# Mutating a nanobody against an anti-sigma factor antagonist

The target is an anti-sigma factor antagonist from Bacillota.

Target sequence: MKHQFKDGTLYFYFYGELDNLTVCNLKQICIDLIDQYQPKTVKLDFEEVSFVDSTGIGFVLARYKQLQKYHGELIICNLSKVNHRIFEMSGIFQLMKEERNGVKL

Starting nanobody, numbered sequentially along the chain: EVQLVESGGGLVQAGGSLRLSCAASGSIFSDSLVGWYRQAPGKQRVVVASIMSGGFTIYSNSVKGRFTISRDNAKNTVYLQMNSLKPEDTAVYYCWLLSSGGRFYWGQGTQVTVSS

Here is the predicted structure of the unmutated complex.
Amino acid sequence: MKHQFKDGTLYFYFYGELDNLTVCNLKQICIDLIDQYQPKTVKLDFEEVSFVDSTGIGFVLARYKQLQKYHGELIICNLSKVNHRIFEMSGIFQLMKEERNGVKL
Amino acid sequence: EVQLVESGGGLVQAGGSLRLSCAASGSIFSDSLVGWYRQAPGKQRVVVASIMSGGFTIYSNSVKGRFTISRDNAKNTVYLQMNSLKPEDTAVYYCWLLSSGGRFYWGQGTQVTVSS
């Protein structure tokens, strides 16, 4: 996982799988960075993510809940076709927006 | 292998209520994301509500404030309490489950018909 903070936006770049094992390693770091920067917007980039399960969806929703405490926005970026279907079926887009290459969908 | 069995559908007048249930068999229900989709005649399946293992809920705008999703992990069951029903809520309601292994499971569906 890589991150960048620029102009009020905190970017997270994930790689490989987002499941029980990887979420366990990522969770606290992402929590701490969001608390540190207090970003107006967080963008989660999934371009290099091959797999997401229910634990991965839960991780995203927990970050959404963290941001809601101070009205921050969460945006999901660059989902593969397969992963987009998992996010869509979960209903997560009832709560948050998505983008592809900086363009809202 | 996970099997999902819906119940509680039926015919009800507008303004009425129904409670749907979905029981999961032989599964790791407590770690799963579960929810409800519906399919109206001639339309695509659309999200109704979902609930995380930790209790966080998601609702479509069309049902927010009228429907309540809940889960009982001890009974491996998800519920949909549907209040203030409208004719446009008429659909087949499908239970679904996303496991921690990344597999989706669908129930057979239960018919809900709301008459005016």

All structures and binding outcomes here come from computed models of the complex, not from measurements.

1. In this binder, Leu98Tyr is predicted to boost binding. The leucine, in CDR3, rests against target Ser54. Tyrosine keeps that contact, reaches target Asp53 and Ile86, and hydrogen-bonds to the backbone of target Val52. A few contacts disappear elsewhere, including that of binder Leu33 with target Ile57, but the ring's broader coverage seems to outweigh them. This variant becomes the running best.

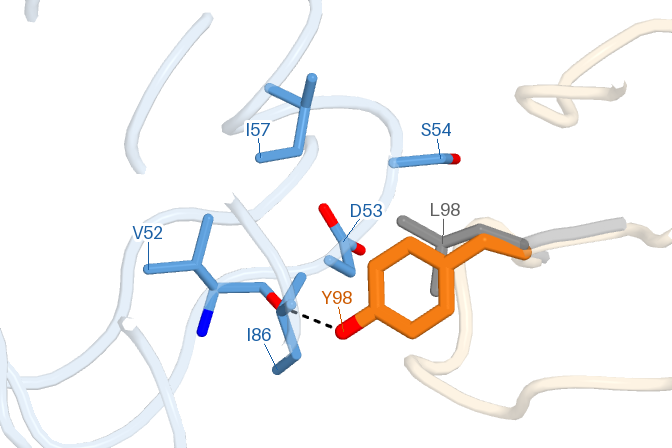
Leu98Tyr beside target Val52, Asp53, Ser54 and Ile86, with the old side chain gray, the new one orange and target residues blue. Only one of the repeated predictions is pictured each time, with dashes for its possible hydrogen bonds; the discussion ignores those that don't recur across predictions.

2. With Leu33Ser/Gly102Ile/Phe104Met applied, binding is expected to fall sharply. In CDR1, Ser33 trades packing against target Ser90 for a hydrogen bond to target Ser54. In CDR3, Ile102 finds no lasting partner, while Met104 keeps target Met89 but loses Ile86. Binder Phe56 also leaves target Tyr64 and Leu95. Lost packing is a plausible cause, though no single mutation can be blamed.

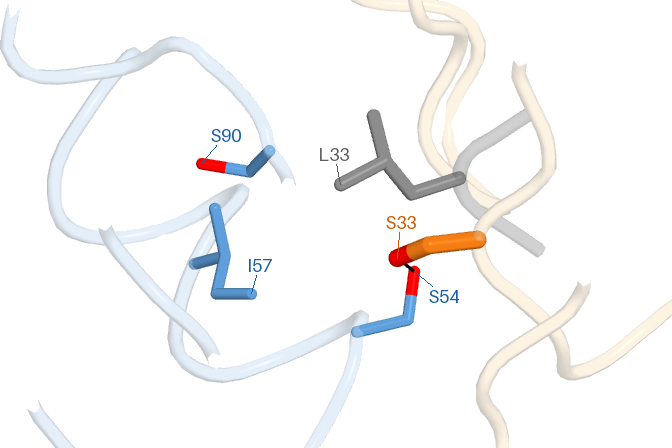
Leu33Ser with target Ser54, Ile57 and Ser90.

3. For the Tyr59Pro variant, the computed verdict is inconsequential. This CDR2 position only grazes target Gln94 with either side chain, so there is probably little to lose. Binder Asn61 gains a hydrogen bond to that glutamine, while binder Trp96 loses its packing against target Ser90. The running best is unchanged.

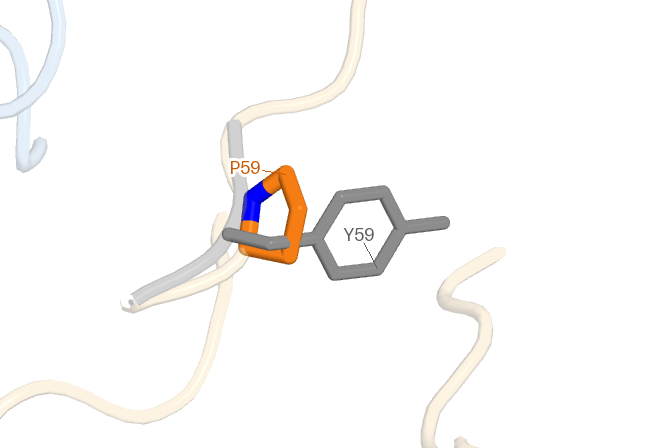
Tyr59Pro, with no target residue near enough to be drawn.

4. Predicted binding under Met52Val/Tyr98Phe/Gly102Phe is impaired. In CDR2, Met52 lies across target Ile57, Gly58 and Leu61, whereas the shorter valine hardly reaches that patch. Binder Phe98 retains the ring's packing without the hydrogen bond, and Phe102 adds contacts with target Glu17, Phe51, Val52 and Asp53. New contacts evidently do not guarantee a better design, and the variant is set aside.

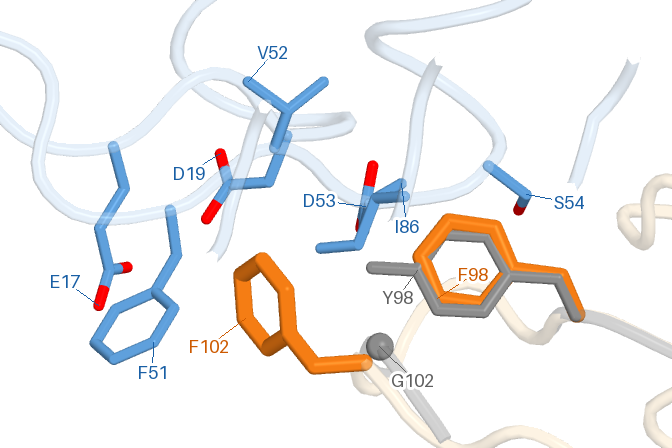
Tyr98Phe/Gly102Phe among target Glu17, Phe51, Val52, Asp53, Ser54 and Ile86.

5. In this binder, Ser100Asp does not appreciably alter modelled binding. Both serine and aspartate at this CDR3 position hydrogen-bond to target Ser54 through their backbone. Such a bond needs no particular side chain, which probably explains why the added charge is tolerated. The running best keeps its serine.

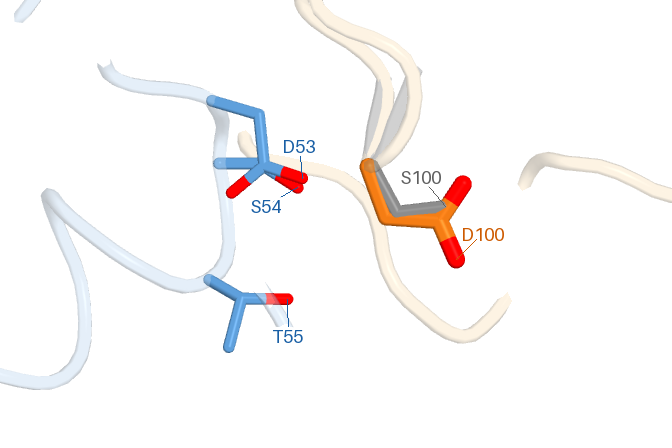
Ser100Asp beside target Asp53, Ser54 and Thr55.

6. With Gly101Leu/Gly102Asn applied, predicted binding is reduced. Both CDR3 glycines skim target Phe51 and Asp53. Of their replacements, leucine makes no stable contact and asparagine settles against target Phe51. Elsewhere, binder Ser53 replaces Asp31 as a hydrogen-bond partner of target Ser54, and binder Leu33 and Phe56 lose some packing. Glycine permits backbone angles that other residues resist, so the loop may be accommodating these side chains poorly.

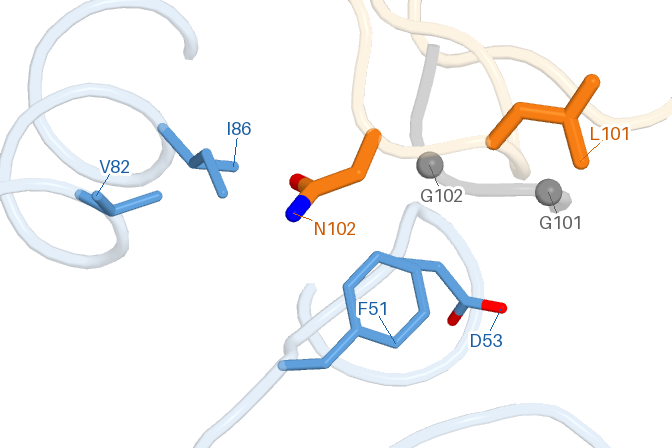
Gly101Leu/Gly102Asn near target Phe51, Asp53, Val82 and Ile86.

7. The Ser50Thr/Met52Ile/Phe104Ser variant is computed to be beneficial. In CDR2, Thr50 keeps serine's hydrogen bond to the backbone of target Ser90 and now also packs against that residue, plausibly through its extra methyl group. Binder Ile52 retains only target Leu61, and Ser104 gives up phenylalanine's packing against target Ile86 and Met89. The contacts do not readily explain the gain, and all three mutations enter the running best together.

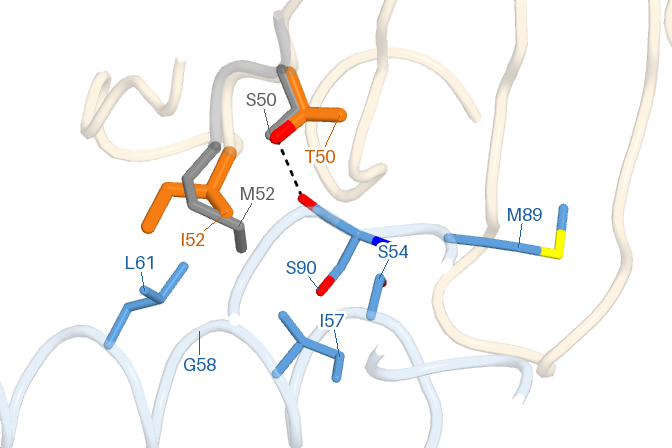
Ser50Thr/Met52Ile with target Ile57, Gly58, Leu61, Met89 and Ser90.

8. Binding under Tyr98Ser/Ser100Glu is predicted to be impaired. Serine is too short to reproduce the tyrosine's packing against target Asp53, Ser54 and Ile86 or its bond to target Val52. Neighbouring binder Ser99 also loses its backbone-to-backbone hydrogen bond with target Ser54. Binder Glu100 reaches target Asn20, but that apparently cannot make up for the missing ring.

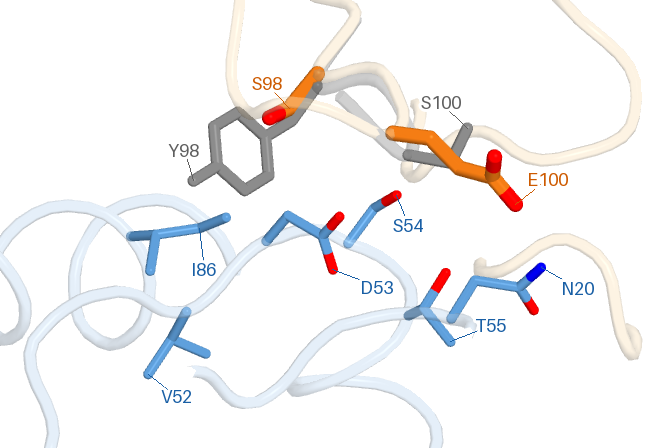
Tyr98Ser/Ser100Glu with target Asn20, Val52, Asp53, Ser54 and Ile86.

9. In this binder, Thr50Tyr/Phe56Val/Trp96Leu greatly reduces predicted binding. Phe56 in CDR2 normally covers target Leu61, Tyr64, Lys65 and Leu95, and Trp96 in CDR3 covers target Met89 and Ser90. Their smaller replacements make only glancing contact. Binder Tyr50 reaches target Leu61 and Leu95 and bonds to the target backbone from Ser90 to Ile92, but the nanobody shifts and its framework Tyr37 leaves target Met89. Both added bulk and lost aromatic packing could contribute.

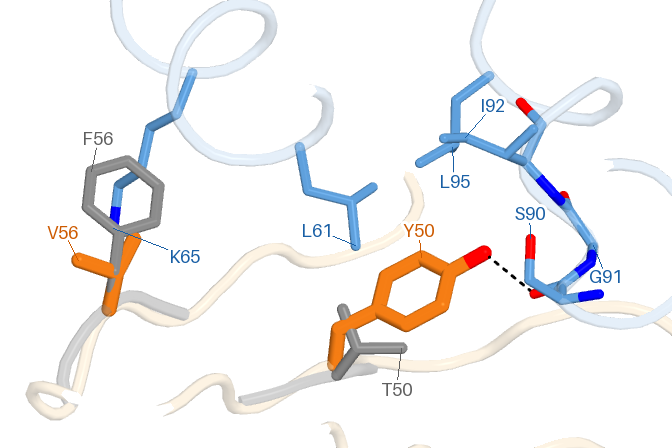
Thr50Tyr/Phe56Val near target Leu61, Lys65, Ser90 and Leu95, with the old binder laid onto the new pose.

10. With Gly102Asp applied, binding is expected to be much weaker. The aspartate packs against target Phe51, where glycine only brushes target Phe51 and Asp53, so the contacts alone do not explain the drop. Repulsion from target Asp53 is possible. However, isoleucine, phenylalanine and asparagine at binder position 102 also appear in losing variants, and a need for glycine's small size or flexibility would fit them all.

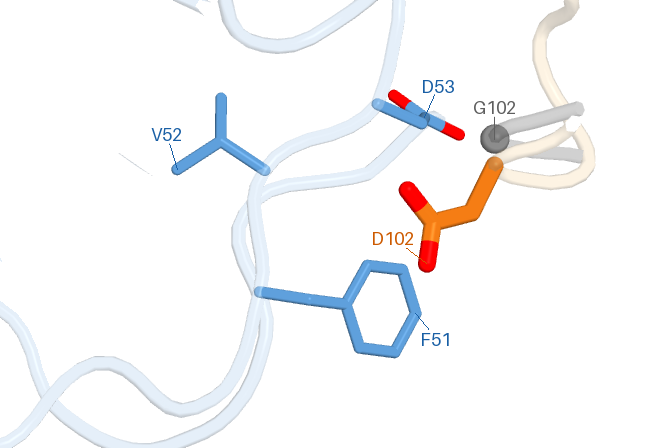
Gly102Asp beside target Phe51, Val52 and Asp53.

11. For Ser100Arg, the predicted effect is negligible. Arginine keeps the backbone hydrogen bond to target Ser54 and extends to target Asn20. This binder position has now accepted either charge, again suggesting that its backbone does most of the work. The running best stays as it is.

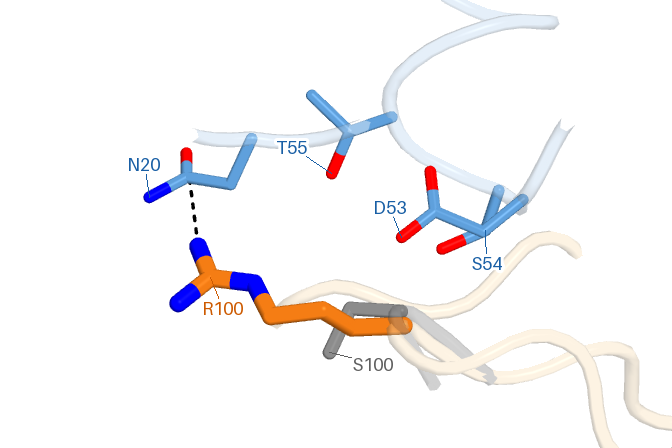
Ser100Arg with target Asn20, Asp53, Ser54 and Thr55.

12. Modelled binding under Leu33Trp/Tyr98Arg/Ser99Pro is severely impaired. Binder Trp33 spreads beyond target Ser90 onto Ser54, Ile86 and Met89, partly occupying the tyrosine's former ground, while binder Arg98 scarcely meets the target. Proline, which has no backbone NH and restricts loop shape, loses the hydrogen bonds that binder Ser99 makes to target Ser54. The nanobody changes position, perhaps because CDR3 is no longer anchored.

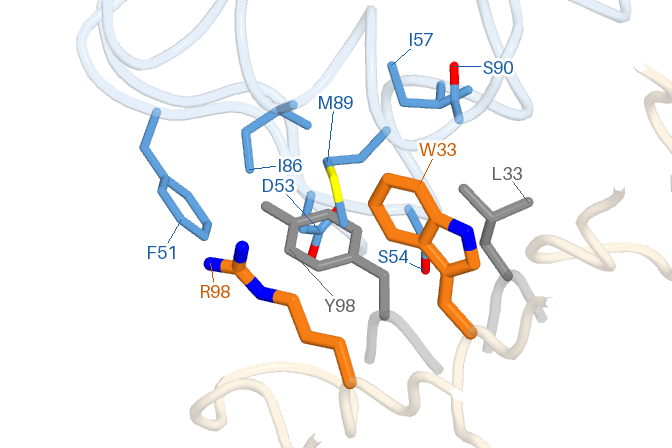
Leu33Trp/Tyr98Arg among target Phe51, Ser54, Ile86, Met89 and Ser90.

13. In this binder, Thr50Ser/Tyr98Phe leaves predicted binding about the same. Binder Ser50 still bonds to the backbone of target Ser90 but no longer packs there. Binder Phe98 keeps the ring contacts without the bond to target Val52, and framework Val47 picks up target Gly91. The result casts doubt on threonine's methyl as the sole source of the gain in variant 7. Neither mutation is kept.

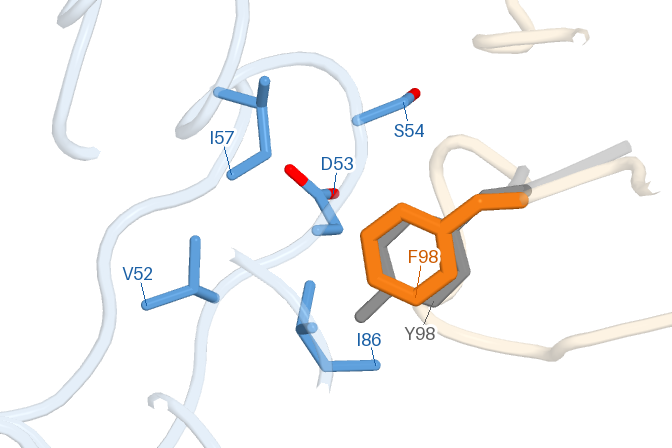
Tyr98Phe beside target Val52, Asp53, Ser54 and Ile86.

14. With Ile58Arg applied, predicted binding is drastically reduced. This CDR2 isoleucine nestles among target Leu61, Gly91, Gln94 and Leu95. With arginine, the nanobody cannot be placed reliably, so there are no new contacts to interpret. A long, charged side chain is probably a poor match for this largely nonpolar patch, where it would shed water without finding an opposite charge.

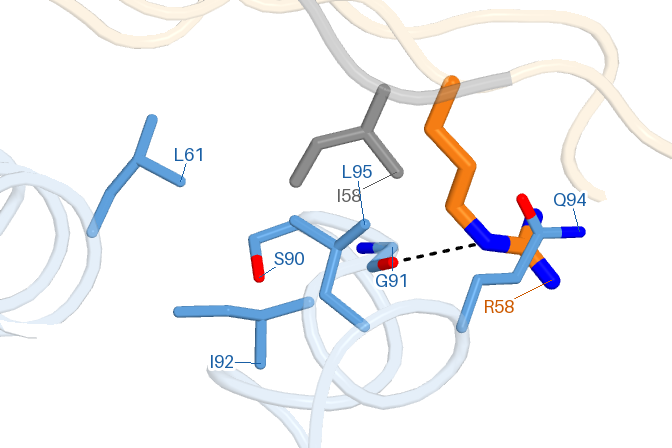
Ile58Arg with target Leu61, Gly91, Gln94 and Leu95.

15. The computed verdict on Asp31Thr/Ile52Tyr/Ile58Tyr is strongly detrimental. Thr31 in CDR1 preserves the backbone bond to target Ser54. Binder Tyr52 meets target Gly58 instead of Leu61, and binder Tyr58 keeps target Gly91 and Gln94 but loses Leu61 and Leu95. Binder Thr50 and Phe56 lose some packing too. The rings may be too bulky to sit against the leucines as the isoleucines do, although their effects cannot be separated.

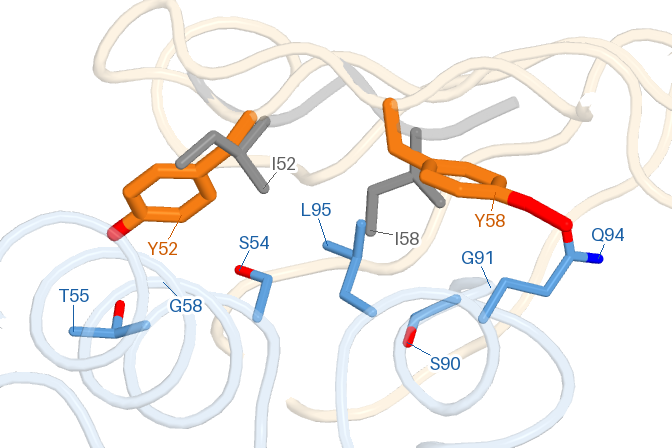
Ile52Tyr/Ile58Tyr near target Gly58, Gly91, Gln94 and Leu95.

16. Binding under Tyr98Phe alone is predicted to be preserved. Removing the hydroxyl removes the hydrogen bond to target Val52, while packing against target Asp53, Ser54 and Ile86 survives. This clean comparison suggests that the ring supplies most of the benefit in variant 1, and that the loss in variant 4 arises from its other mutations. The running best retains tyrosine.

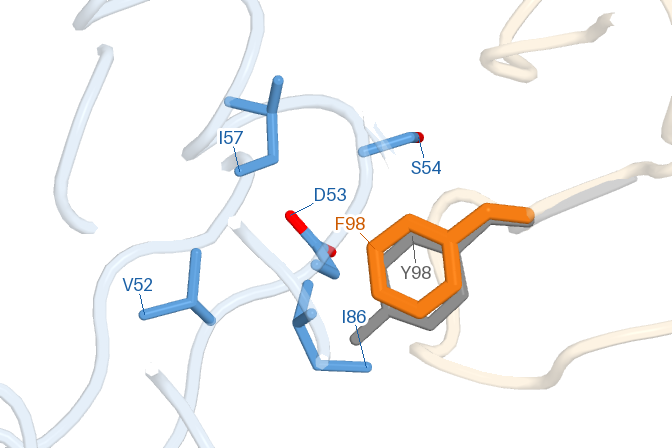
Tyr98Phe with target Val52, Asp53, Ser54, Ile57 and Ile86.

17. In this binder, Tyr59Leu/Ser100Thr makes little difference to expected binding. Leucine, like tyrosine, only brushes target Gln94, and threonine maintains the backbone bond to target Ser54. Both binder positions again appear permissive, and neither mutation is carried forward.

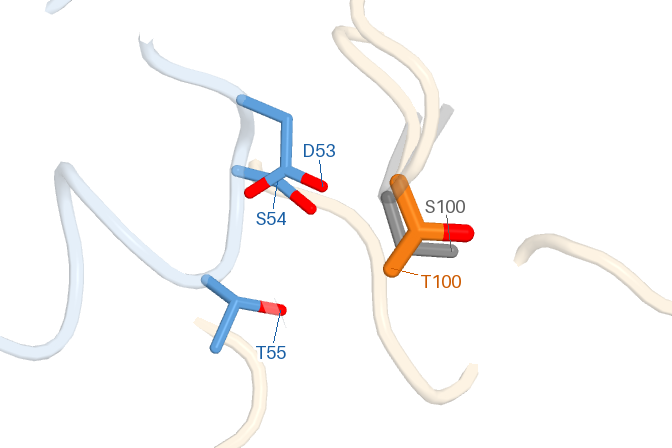
Ser100Thr beside target Asp53, Ser54 and Thr55.

18. With Tyr59Pro/Ser100Arg applied, predicted binding is enhanced. Binder Pro59 remains at the fringe of target Gln94, while binder Arg100 keeps its backbone bond and lies against both Asn20 and Thr55 of the target. Binder Leu33 also regains target Ile57. Each mutation is neutral alone, the proline in an earlier background, so together they may subtly adjust how the loops sit. Both join the running best.

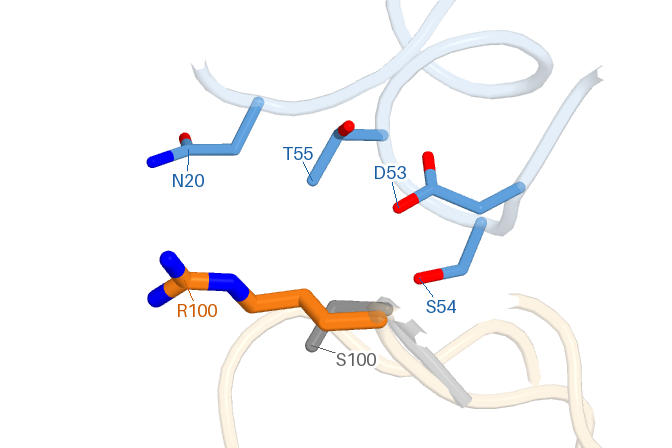
Ser100Arg among target Asn20, Asp53, Ser54 and Thr55.

The best design overall is variant 18, carrying Ser50Thr/Met52Ile/Tyr59Pro/Leu98Tyr/Ser100Arg/Phe104Ser. It is predicted to bind far better than the starting nanobody, and its interface is modelled with confidence.

Final sequence: EVQLVESGGGLVQAGGSLRLSCAASGSIFSDSLVGWYRQAPGKQRVVVATIISGGFTIPSNSVKGRFTISRDNAKNTVYLQMNSLKPEDTAVYYCWLYSRGGRSYWGQGTQVTVSS

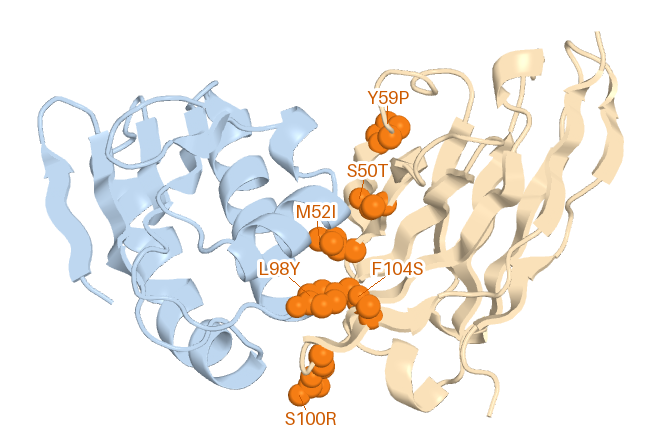
The whole final complex, with the target pale blue, the binder pale orange and side chains that differ from the start as orange spheres.

For this target, the predictions favor an aromatic ring at binder position 98, either tyrosine or phenylalanine, covering target Asp53, Ser54 and Ile86. Nearby, the backbones of binder residues 31, 99 and 100 hydrogen-bond to target Ser54. Binder positions 59 and 100 accept varied side chains, with proline and arginine the best pairing tried.

The models also favor nonpolar packing around target Leu61 and Leu95, supplied by binder Ile52, Phe56 and Ile58. A small hydroxyl-bearing residue at binder position 50 bonds to the backbone of target Ser90, while binder Leu33, Tyr37, Trp96 and Trp106 surround target Met89 and Ser90.

The clearest things to avoid are arginine at binder position 58 and aspartate at 102, where no replacement for glycine appears in a favored design. Variants with several mutations argue, less directly, against tyrosines at binder positions 50, 52 and 58, proline at 99, replacing Leu33 or Gly101, and removing the rings at 56, 96 or 98.